The target is a bacterial LTD domain-containing protein.

Target sequence: MAMSKKNIFHYLFIPSFLFVISCEDKEPESGDLSINESEPVTLFINEFLASNDTCCSDEEGEFDDWVELYNSSSNPIDVGGMYVADNLDDDLYLIPNTNSSQTTVPANGYLILWFDKDEDQGAHHIGEKLSADGEGIYLLSDSTTFIDSLSFGIQETDVSMGRSPDGSDNWVKFTSPTPGAKNN

Starting minibinder sequence: MERIRIGEEEMPWNLRPSREEAERIRELLERELEERGREELPVTFLSKEHDARAVGRVMRKRIEGVEPRVERVDGVYVIYLRLRSEGEER

The predicted pose of the binder on its target:
């Protein structure tokens, strides 16, 4: 046991496992390794606002937390039946699959999910809030695998954070948030 | 879809495994650690550190008696699992 720990580790560390990681990335730079060797990501958590006093209101005129999804593909994506969460250790929130018109991200388009605990207002109203003190946002498939995620620190009221440009790994603050619209 | 590898065996992994799936992973880990004389095994990897640490916590919670460790290797974040000793809490 003792002398073979390093050797056994190399066998368990199977060169193919690490080799595949290195080879598939070709040139591991920052950003590029965000790809989890699966299919290309086309659905993104693109912008979010975790404290909303006056930024922008929902269709009922209320100012609540929100998350913007962006679909970079040429096909609509219905997120009904997928999951959102602020932390993977507790319950995952199931996005209702009862009204696809409220949960479909248009091709090359956006969808706003309101994290307002006001589920009676539609399938795009999530039974959770975001924490302005920081945590995560996770978007998971209907089989509870990753689609997109981020972590964030303390958030300022009425200042969103978003990818700029849309779908990129570059996150910036927006003092004029762009819910449902292109991030510059 | 994410996959987990224990020794030479690869299997699908989701963030809410069934009891049977979790038990199988624990049993396979325990067997492979003993057969190889190892204290831990690499089981999967992710491209973002935040994701890897979150998945590790899920594994700790959902798979009885395992303890995760995350390490950056060649630009990805590898999750290692070991068996938690009786005296270790949770």
């Amino acid at each position: 046991m003792a002398m073979s720990k390093k050797n056994i580790f190399h066998y368990l560390f199977i060169p193919s496992f690490l080799f595949v990681i290195s080879c598939e990335d070709k040139e591991p730079e920052s950003g590029d390794l965000s790809i989890n060797e699966s299919e290309p990501v086309t659905l993104f958590i693109n912008e979010f606002l975790a404290s909303n006093d006056t930024c922008c209101s929902d269709e009922e005129g209320e100012f609540d937390d929100w998350v913007e999804l962006y679909n970079s593909s040429s096909n609509p994506i219905d997120v009904g039946g997928m999951y959102v969460a602020d932390n993977l250790d507790d319950d995952l929130y199931l996005i209702p699959n009862t009204n696809s018109s409220q949960t479909t991200v248009p091709a090359n388009g956006y969808l706003i999910l309101w994290f307002d605990k006001d589920e009676d207002q539609g399938a795009h109203h999530i039974g959770e809030k975001l924490s302005a003190d920081g945590e995560g946002i996770y978007l998971l498939s209907d089989s509870t695998t990753f689609i997109d995620s981020l972590s964030f620190g303390i958030q300022e009221t009425d200042v969103s954070m978003g990818r700029s440009p849309d779908g990129s790994d570059n996150w910036v603050k927006f003092t004029s948030p762009t819910p449902g619209a292109k991030n510059n | 879809m994410e996959r987990i590898r224990i020794g030479e065996e690869e299997m699908p992994w989701n963030l809410r495994p069934s009891r049977e799936e979790a038990e199988r992973i624990r049993e396979l880990l325990e067997r492979e650690l003993e057969e190889r004389g190892r204290e831990e095994l690499p089981v999967t990897f992710l491209s973002k550190e935040h994701d890897a640490r979150a998945v590790g916590r899920v594994m700790r919670k959902r798979i009885e008696g395992v303890e995760p460790r995350v390490e950056r290797v060649d630009g990805v974040y590898v999750i290692y699992l070991r068996l938690r000793s009786e005296g270790e809490e949770r």

All structures and changes in binding were computed, not measured.

## Step 1: F45A

In the presence of F45A, predicted binding to the target was enhanced. The binder's Phe45, in strand 3, had no steady target contact, whereas Ala45 formed a main-chain hydrogen bond with the target's Asn36. The pose shifted, bringing binder Glu2 and Arg3 against Asn36 and binder Arg5 against the target's Leu33. Removing the ring probably let the backbones approach. This variant became the running best.

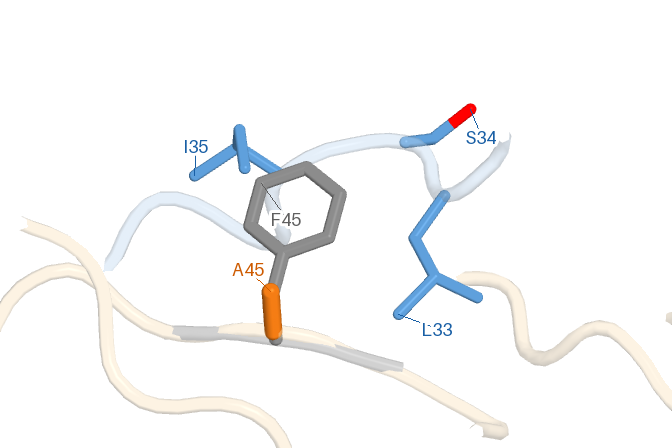
F45A near target Leu33, Ser34 and Ile35 (blue), with the old binder laid onto the new pose, the old side chain gray and the new one orange. In every panel, a dashed line is a polar contact in that particular model; a bond that most other predictions lack is treated as absent in the text.

## Step 2: E2L

Compared with the running best, E2L produced tighter modelled binding. In the binder's N-terminal loop, Glu2 had rested on target Asn36 and Thr145 and hydrogen-bonded to the Phe146 backbone. Leu2 lay against Asn36, Thr144 and Phe146 and paired its backbone with Thr144, while binder Asn14 and Leu15 moved their hydrogen bonds to the target's Ser143. A nonpolar side chain may suit this aromatic neighborhood better than a carboxylate. The substitution was kept.

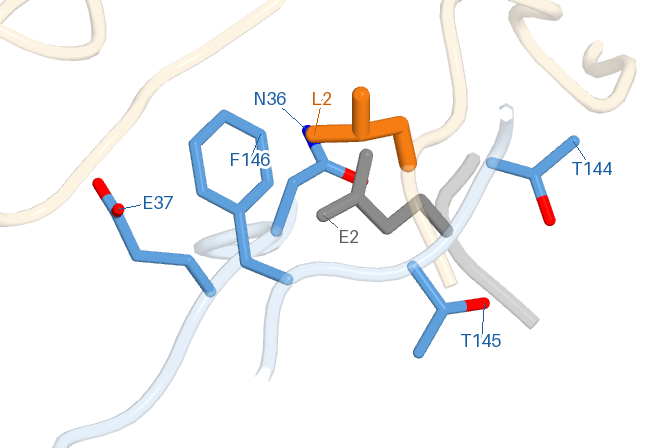
E2L with target Asn36, Thr144, Thr145 and Phe146.

## Step 3: V55K+R62L

V55K+R62L, in the binder's helix 2, was predicted to strongly disfavor binding. Val55 had sat on the target's Phe146, while Arg62 only grazed target Asp89 and Asp90. The variant could not be placed reliably, so it offered no new contacts to interpret. Burying a lysine against Phe146 is a plausible cause, but neither substitution was tested alone. Both were dropped.

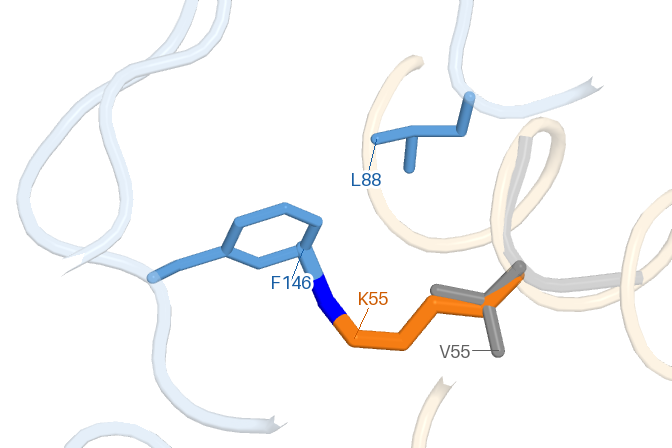
V55K with target Leu88 and Phe146.

## Step 4: R57N

The prediction put R57N about level with the running best. The binder's Arg57, on helix 2, had formed a salt bridge with target Asp89, which the shorter asparagine hardly reached. Binder Lys61 also lost its bridge to target Asp90. These ion pairs seemed to add little, as often happens where water competes for the charges. Arg57 stayed.

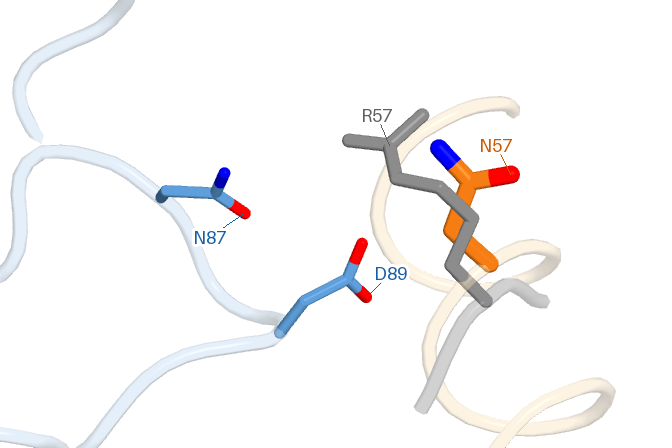
R57N with target Asn87 and Asp89.

## Step 5: L46R

Versus the running best, the L46R variant was predicted to be about as good a binder. Leu46, in binder strand 3, had leaned on the target's Glu37. Arginine added a salt bridge there and reached target Phe146, but binder Arg3, Thr44 and Ala45 lost hydrogen bonds to target Asn36. The gains and losses may have cancelled, and the substitution was set aside.

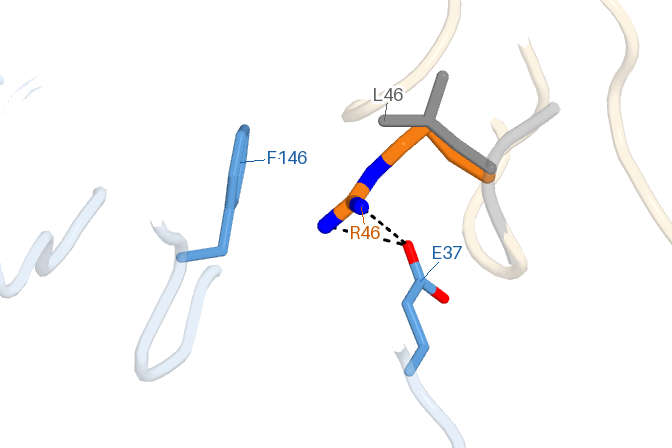
L46R with target Glu37 and Phe146.

## Step 6: L46Y

In the L46Y variant, the binder's computed hold on the target was essentially unchanged. Tyrosine lay against target Asn36 instead of Glu37. Binder Ser47 and Lys48 gained hydrogen bonds to target Asn36 and Ser38, respectively, while binder Leu2 left target Phe146. Position 46 appeared to tolerate quite different side chains, and leucine was retained.

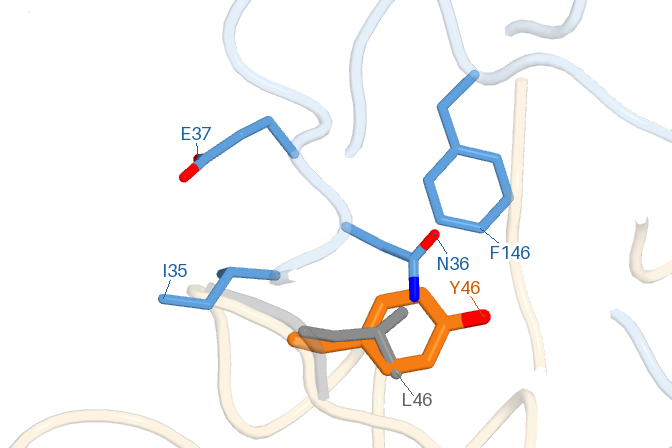
L46Y with target Ile35, Asn36, Glu37 and Phe146.

## Step 7: A45L+A54S

With A45L+A54S, modelled binding was diminished. The binder's Leu45 kept alanine's hydrogen bonds to target Asn36 and its contact with Leu33, and also reached Ile35. On binder helix 2, Ala54 had nestled against target Leu88 and Tyr138; serine kept Leu88 and hydrogen-bonded to its backbone but lost Tyr138. Either bulk at 45 or a hydroxyl in the nonpolar site at 54 could have been the cost. Neither substitution went forward.

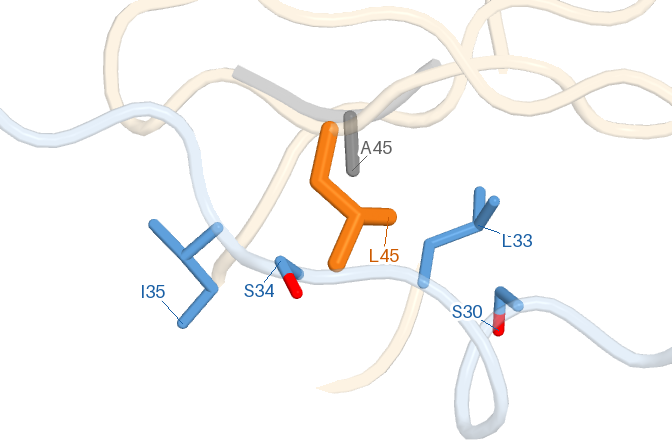
A45L with target Ser30, Leu33, Ser34 and Ile35.

## Step 8: P42L

P42L produced predicted binding roughly equivalent to that of the running best. Pro42, in binder strand 3, had touched the target's Ser30, and leucine found no lasting partner. The salt bridge from binder Lys61 to target Asp90 disappeared again, suggesting that both contacts were peripheral. Pro42 remained.

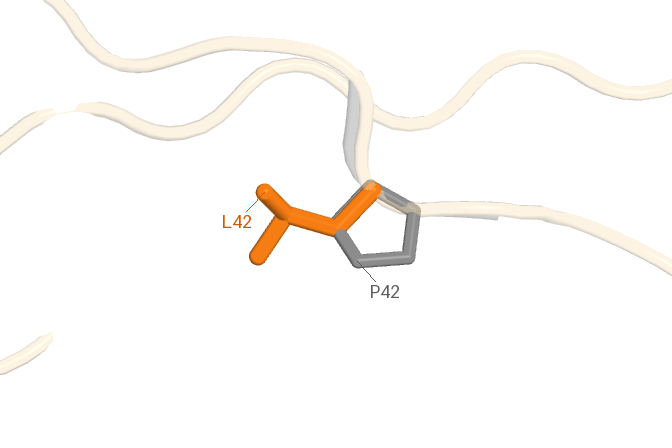
P42L, with the old binder laid onto the new pose and no target residue close enough to draw.

## Step 9: W13F+D51E

W13F+D51E was computed to favor binding to the target. The binder's loop residue 13 only brushed target Ser143 and Thr144 with either ring. On helix 2, binder Asp51 had sat close to the like charge of target Glu37. Glu51 escaped that pairing, kept the contact with target Phe146 and the hydrogen bond to Ser149, and added one to Ser38.

Nearby, binder Ser47 and Lys48 gained hydrogen bonds to the target backbone at Asn36 and Ser38, although binder Leu2 lost some packing. The longer acid may have placed its charge more comfortably, but its effect was not separated from that of W13F. Both entered the running best.

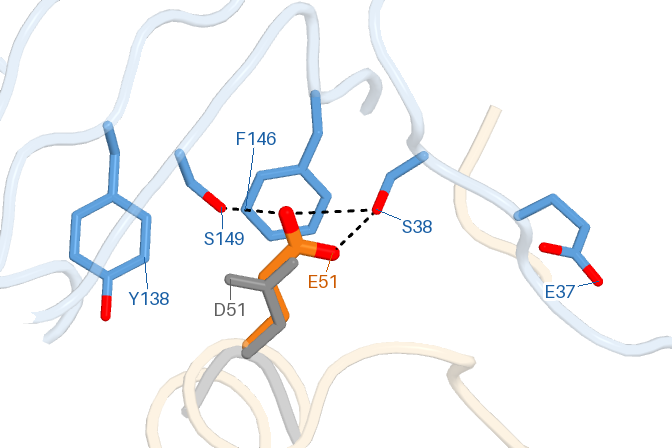
D51E with target Glu37, Ser38, Phe146 and Ser149.

## Step 10: R57K

R57K came out about level with the running best in the prediction. The binder's lysine still lay against target Asp89 but did not reproduce arginine's salt bridge. As with asparagine, the bridge appeared dispensable, and the running best was left alone.

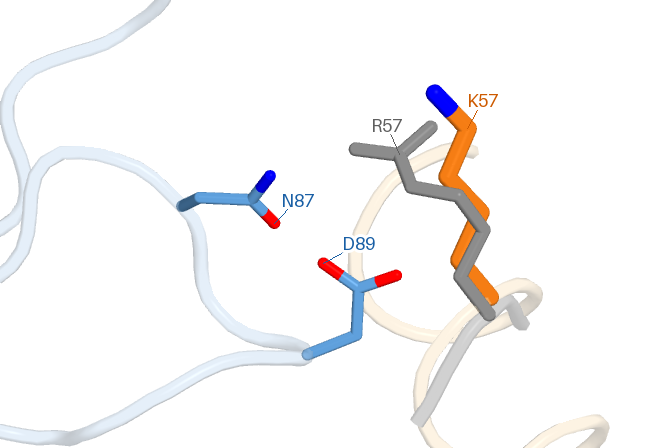
R57K with target Asn87 and Asp89.

## Step 11: K48D

Against the running best, the K48D variant was predicted to be the weaker binder. Lys48, in the binder loop before helix 2, had formed a salt bridge with target Asp148, lain along Glu39 and hydrogen-bonded to the Ser38 backbone. Aspartate kept only a glancing contact with Ser38. The penalty could have come from the lost contacts or from bringing an acid toward an acidic surface. Lys48 was retained.

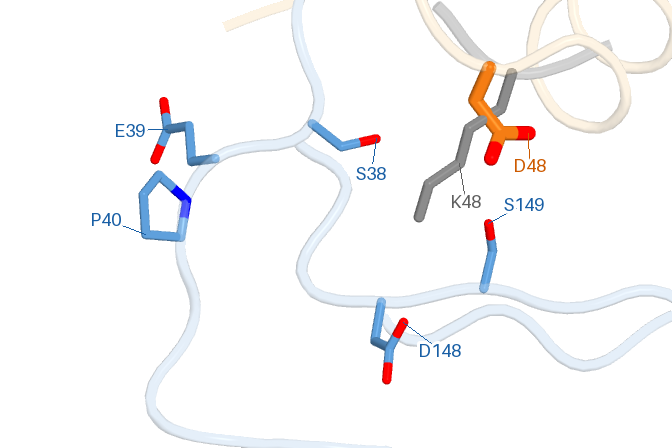
K48D with target Ser38, Glu39 and Asp148.

## Step 12: N14S

In the N14S variant, the modelled hold on the target was much the same. The binder's loop residue Asn14 had hydrogen-bonded to target Ser143 and touched Thr144. Serine preserved only the hydrogen bond, so a smaller polar group seemed sufficient. The substitution was not adopted.

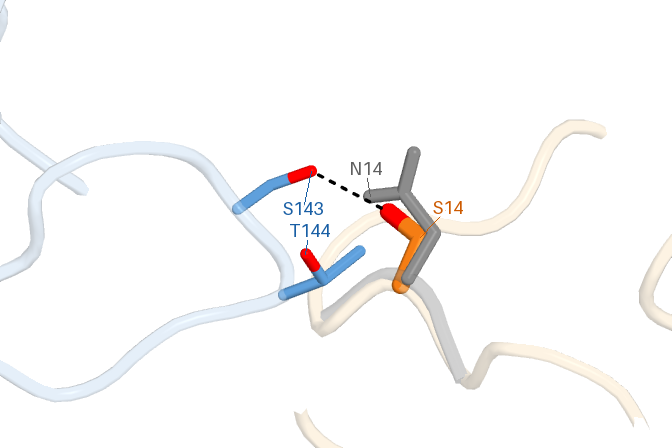
N14S with target Ser143 and Thr144.

## Step 13: K48L

In the presence of K48L, predicted binding appeared unaffected. The binder's Leu48 merely skimmed target Ser38 and Ser149, giving up lysine's hydrogen bond and its salt bridge to target Asp148. Since leucine lost those contacts without a clear penalty, aspartate had more likely suffered from charge repulsion. The running best kept its lysine.

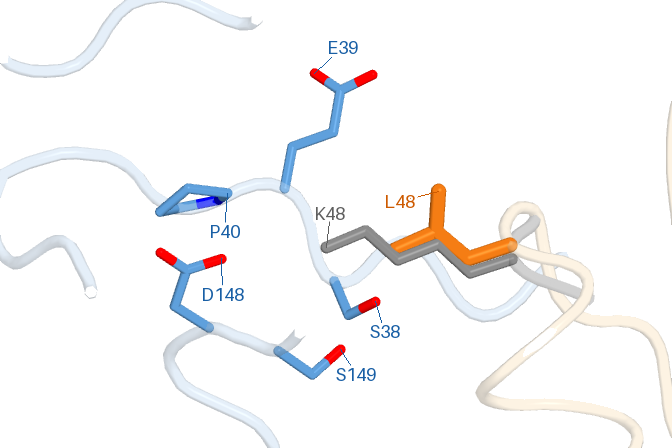
K48L with target Ser38, Glu39, Asp148 and Ser149.

## Step 14: V58I

Compared with the running best, V58I gave about equivalent computed binding. Val58, on binder helix 2, had covered target Leu88 and Asp89, while isoleucine touched only Leu88. Binder Ala54 lost target Tyr138, and binder Lys61 lost its salt bridge. Either branched side chain seemed adequate against Leu88, and valine stayed.

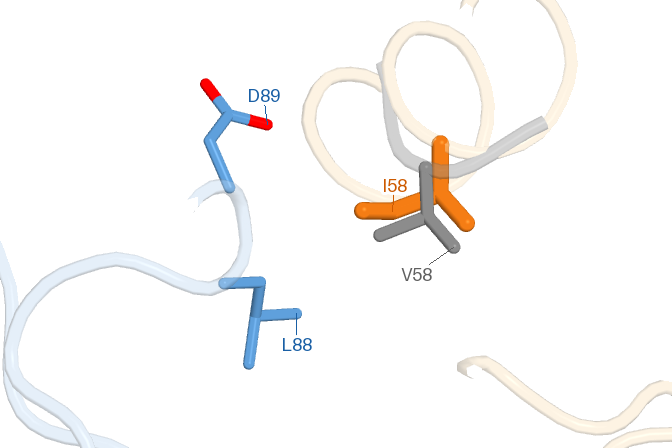
V58I with target Leu88 and Asp89.

## Step 15: H50Q+A54I

H50Q+A54I, within the binder's helix 2, was predicted to disfavor binding. His50 had spread across target Tyr138, Ser149, Leu150 and Ser151. Glutamine kept much of this but lost Ser151 and a hydrogen bond to the Leu150 backbone. Binder Ile54 kept alanine's contact with target Tyr138 but traded Leu88 for Phe146, and binder Leu15 and Arg16 also let go of Leu88. The larger residue may have wedged the surfaces apart, though losing histidine could matter as much. The pair was discarded.

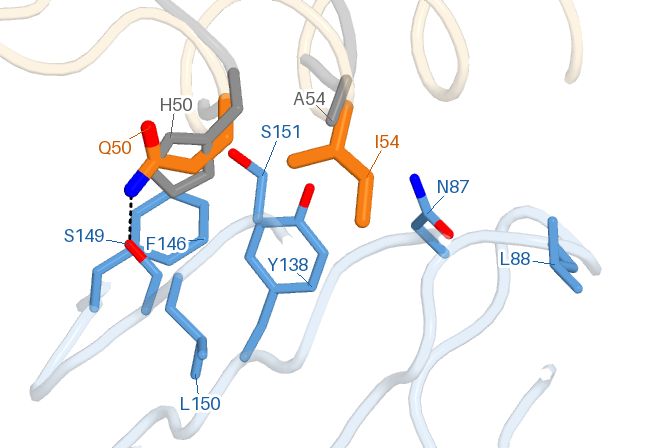
H50Q+A54I with target Leu88, Tyr138, Phe146 and Ser149 through Ser151.

## The resulting design

The best design overall came from step 9 and carried E2L+W13F+F45A+D51E. It was predicted to bind far better than the start, with a confidently modelled interface.

Its sequence: MLRIRIGEEEMPFNLRPSREEAERIRELLERELEERGREELPVTALSKEHEARAVGRVMRKRIEGVEPRVERVDGVYVIYLRLRSEGEER

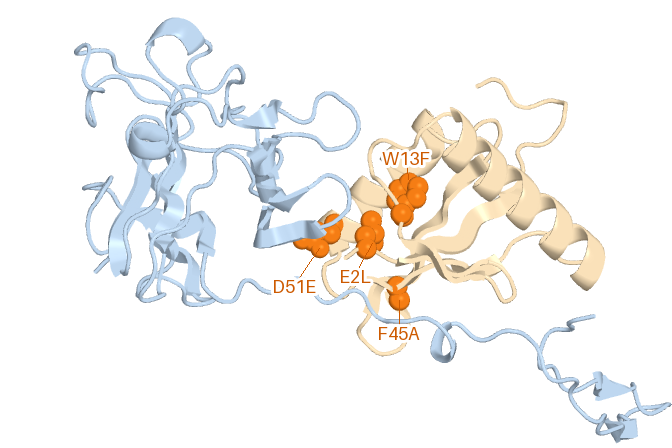
The whole final complex, with the target pale blue, the binder pale orange and the side chains that differ from the start as orange spheres.

## What this target wants from a binder

The predictions favored nonpolar cover for the target's Leu88, Tyr138 and Phe146, supplied by binder Leu15 and the compact Ala54, Val55 and Val58, with isoleucine also acceptable at 58. They also favored alanine at binder position 45 and leucine at 2, whose backbones paired with target Asn36 and Thr144, respectively. Binder His50 and Glu51 provided hydrogen bonds around target Ser149, although Glu51 was favored only in company with Phe13. Binder positions 14, 42, 46 and 57 tolerated the substitutions tried.

The clearest thing to avoid was an acid at binder position 48, near target Glu39 and Asp148. With less certainty, because the substitutions came in pairs, the predictions also argued against a charge at 55 and a polar or bulky side chain at 54.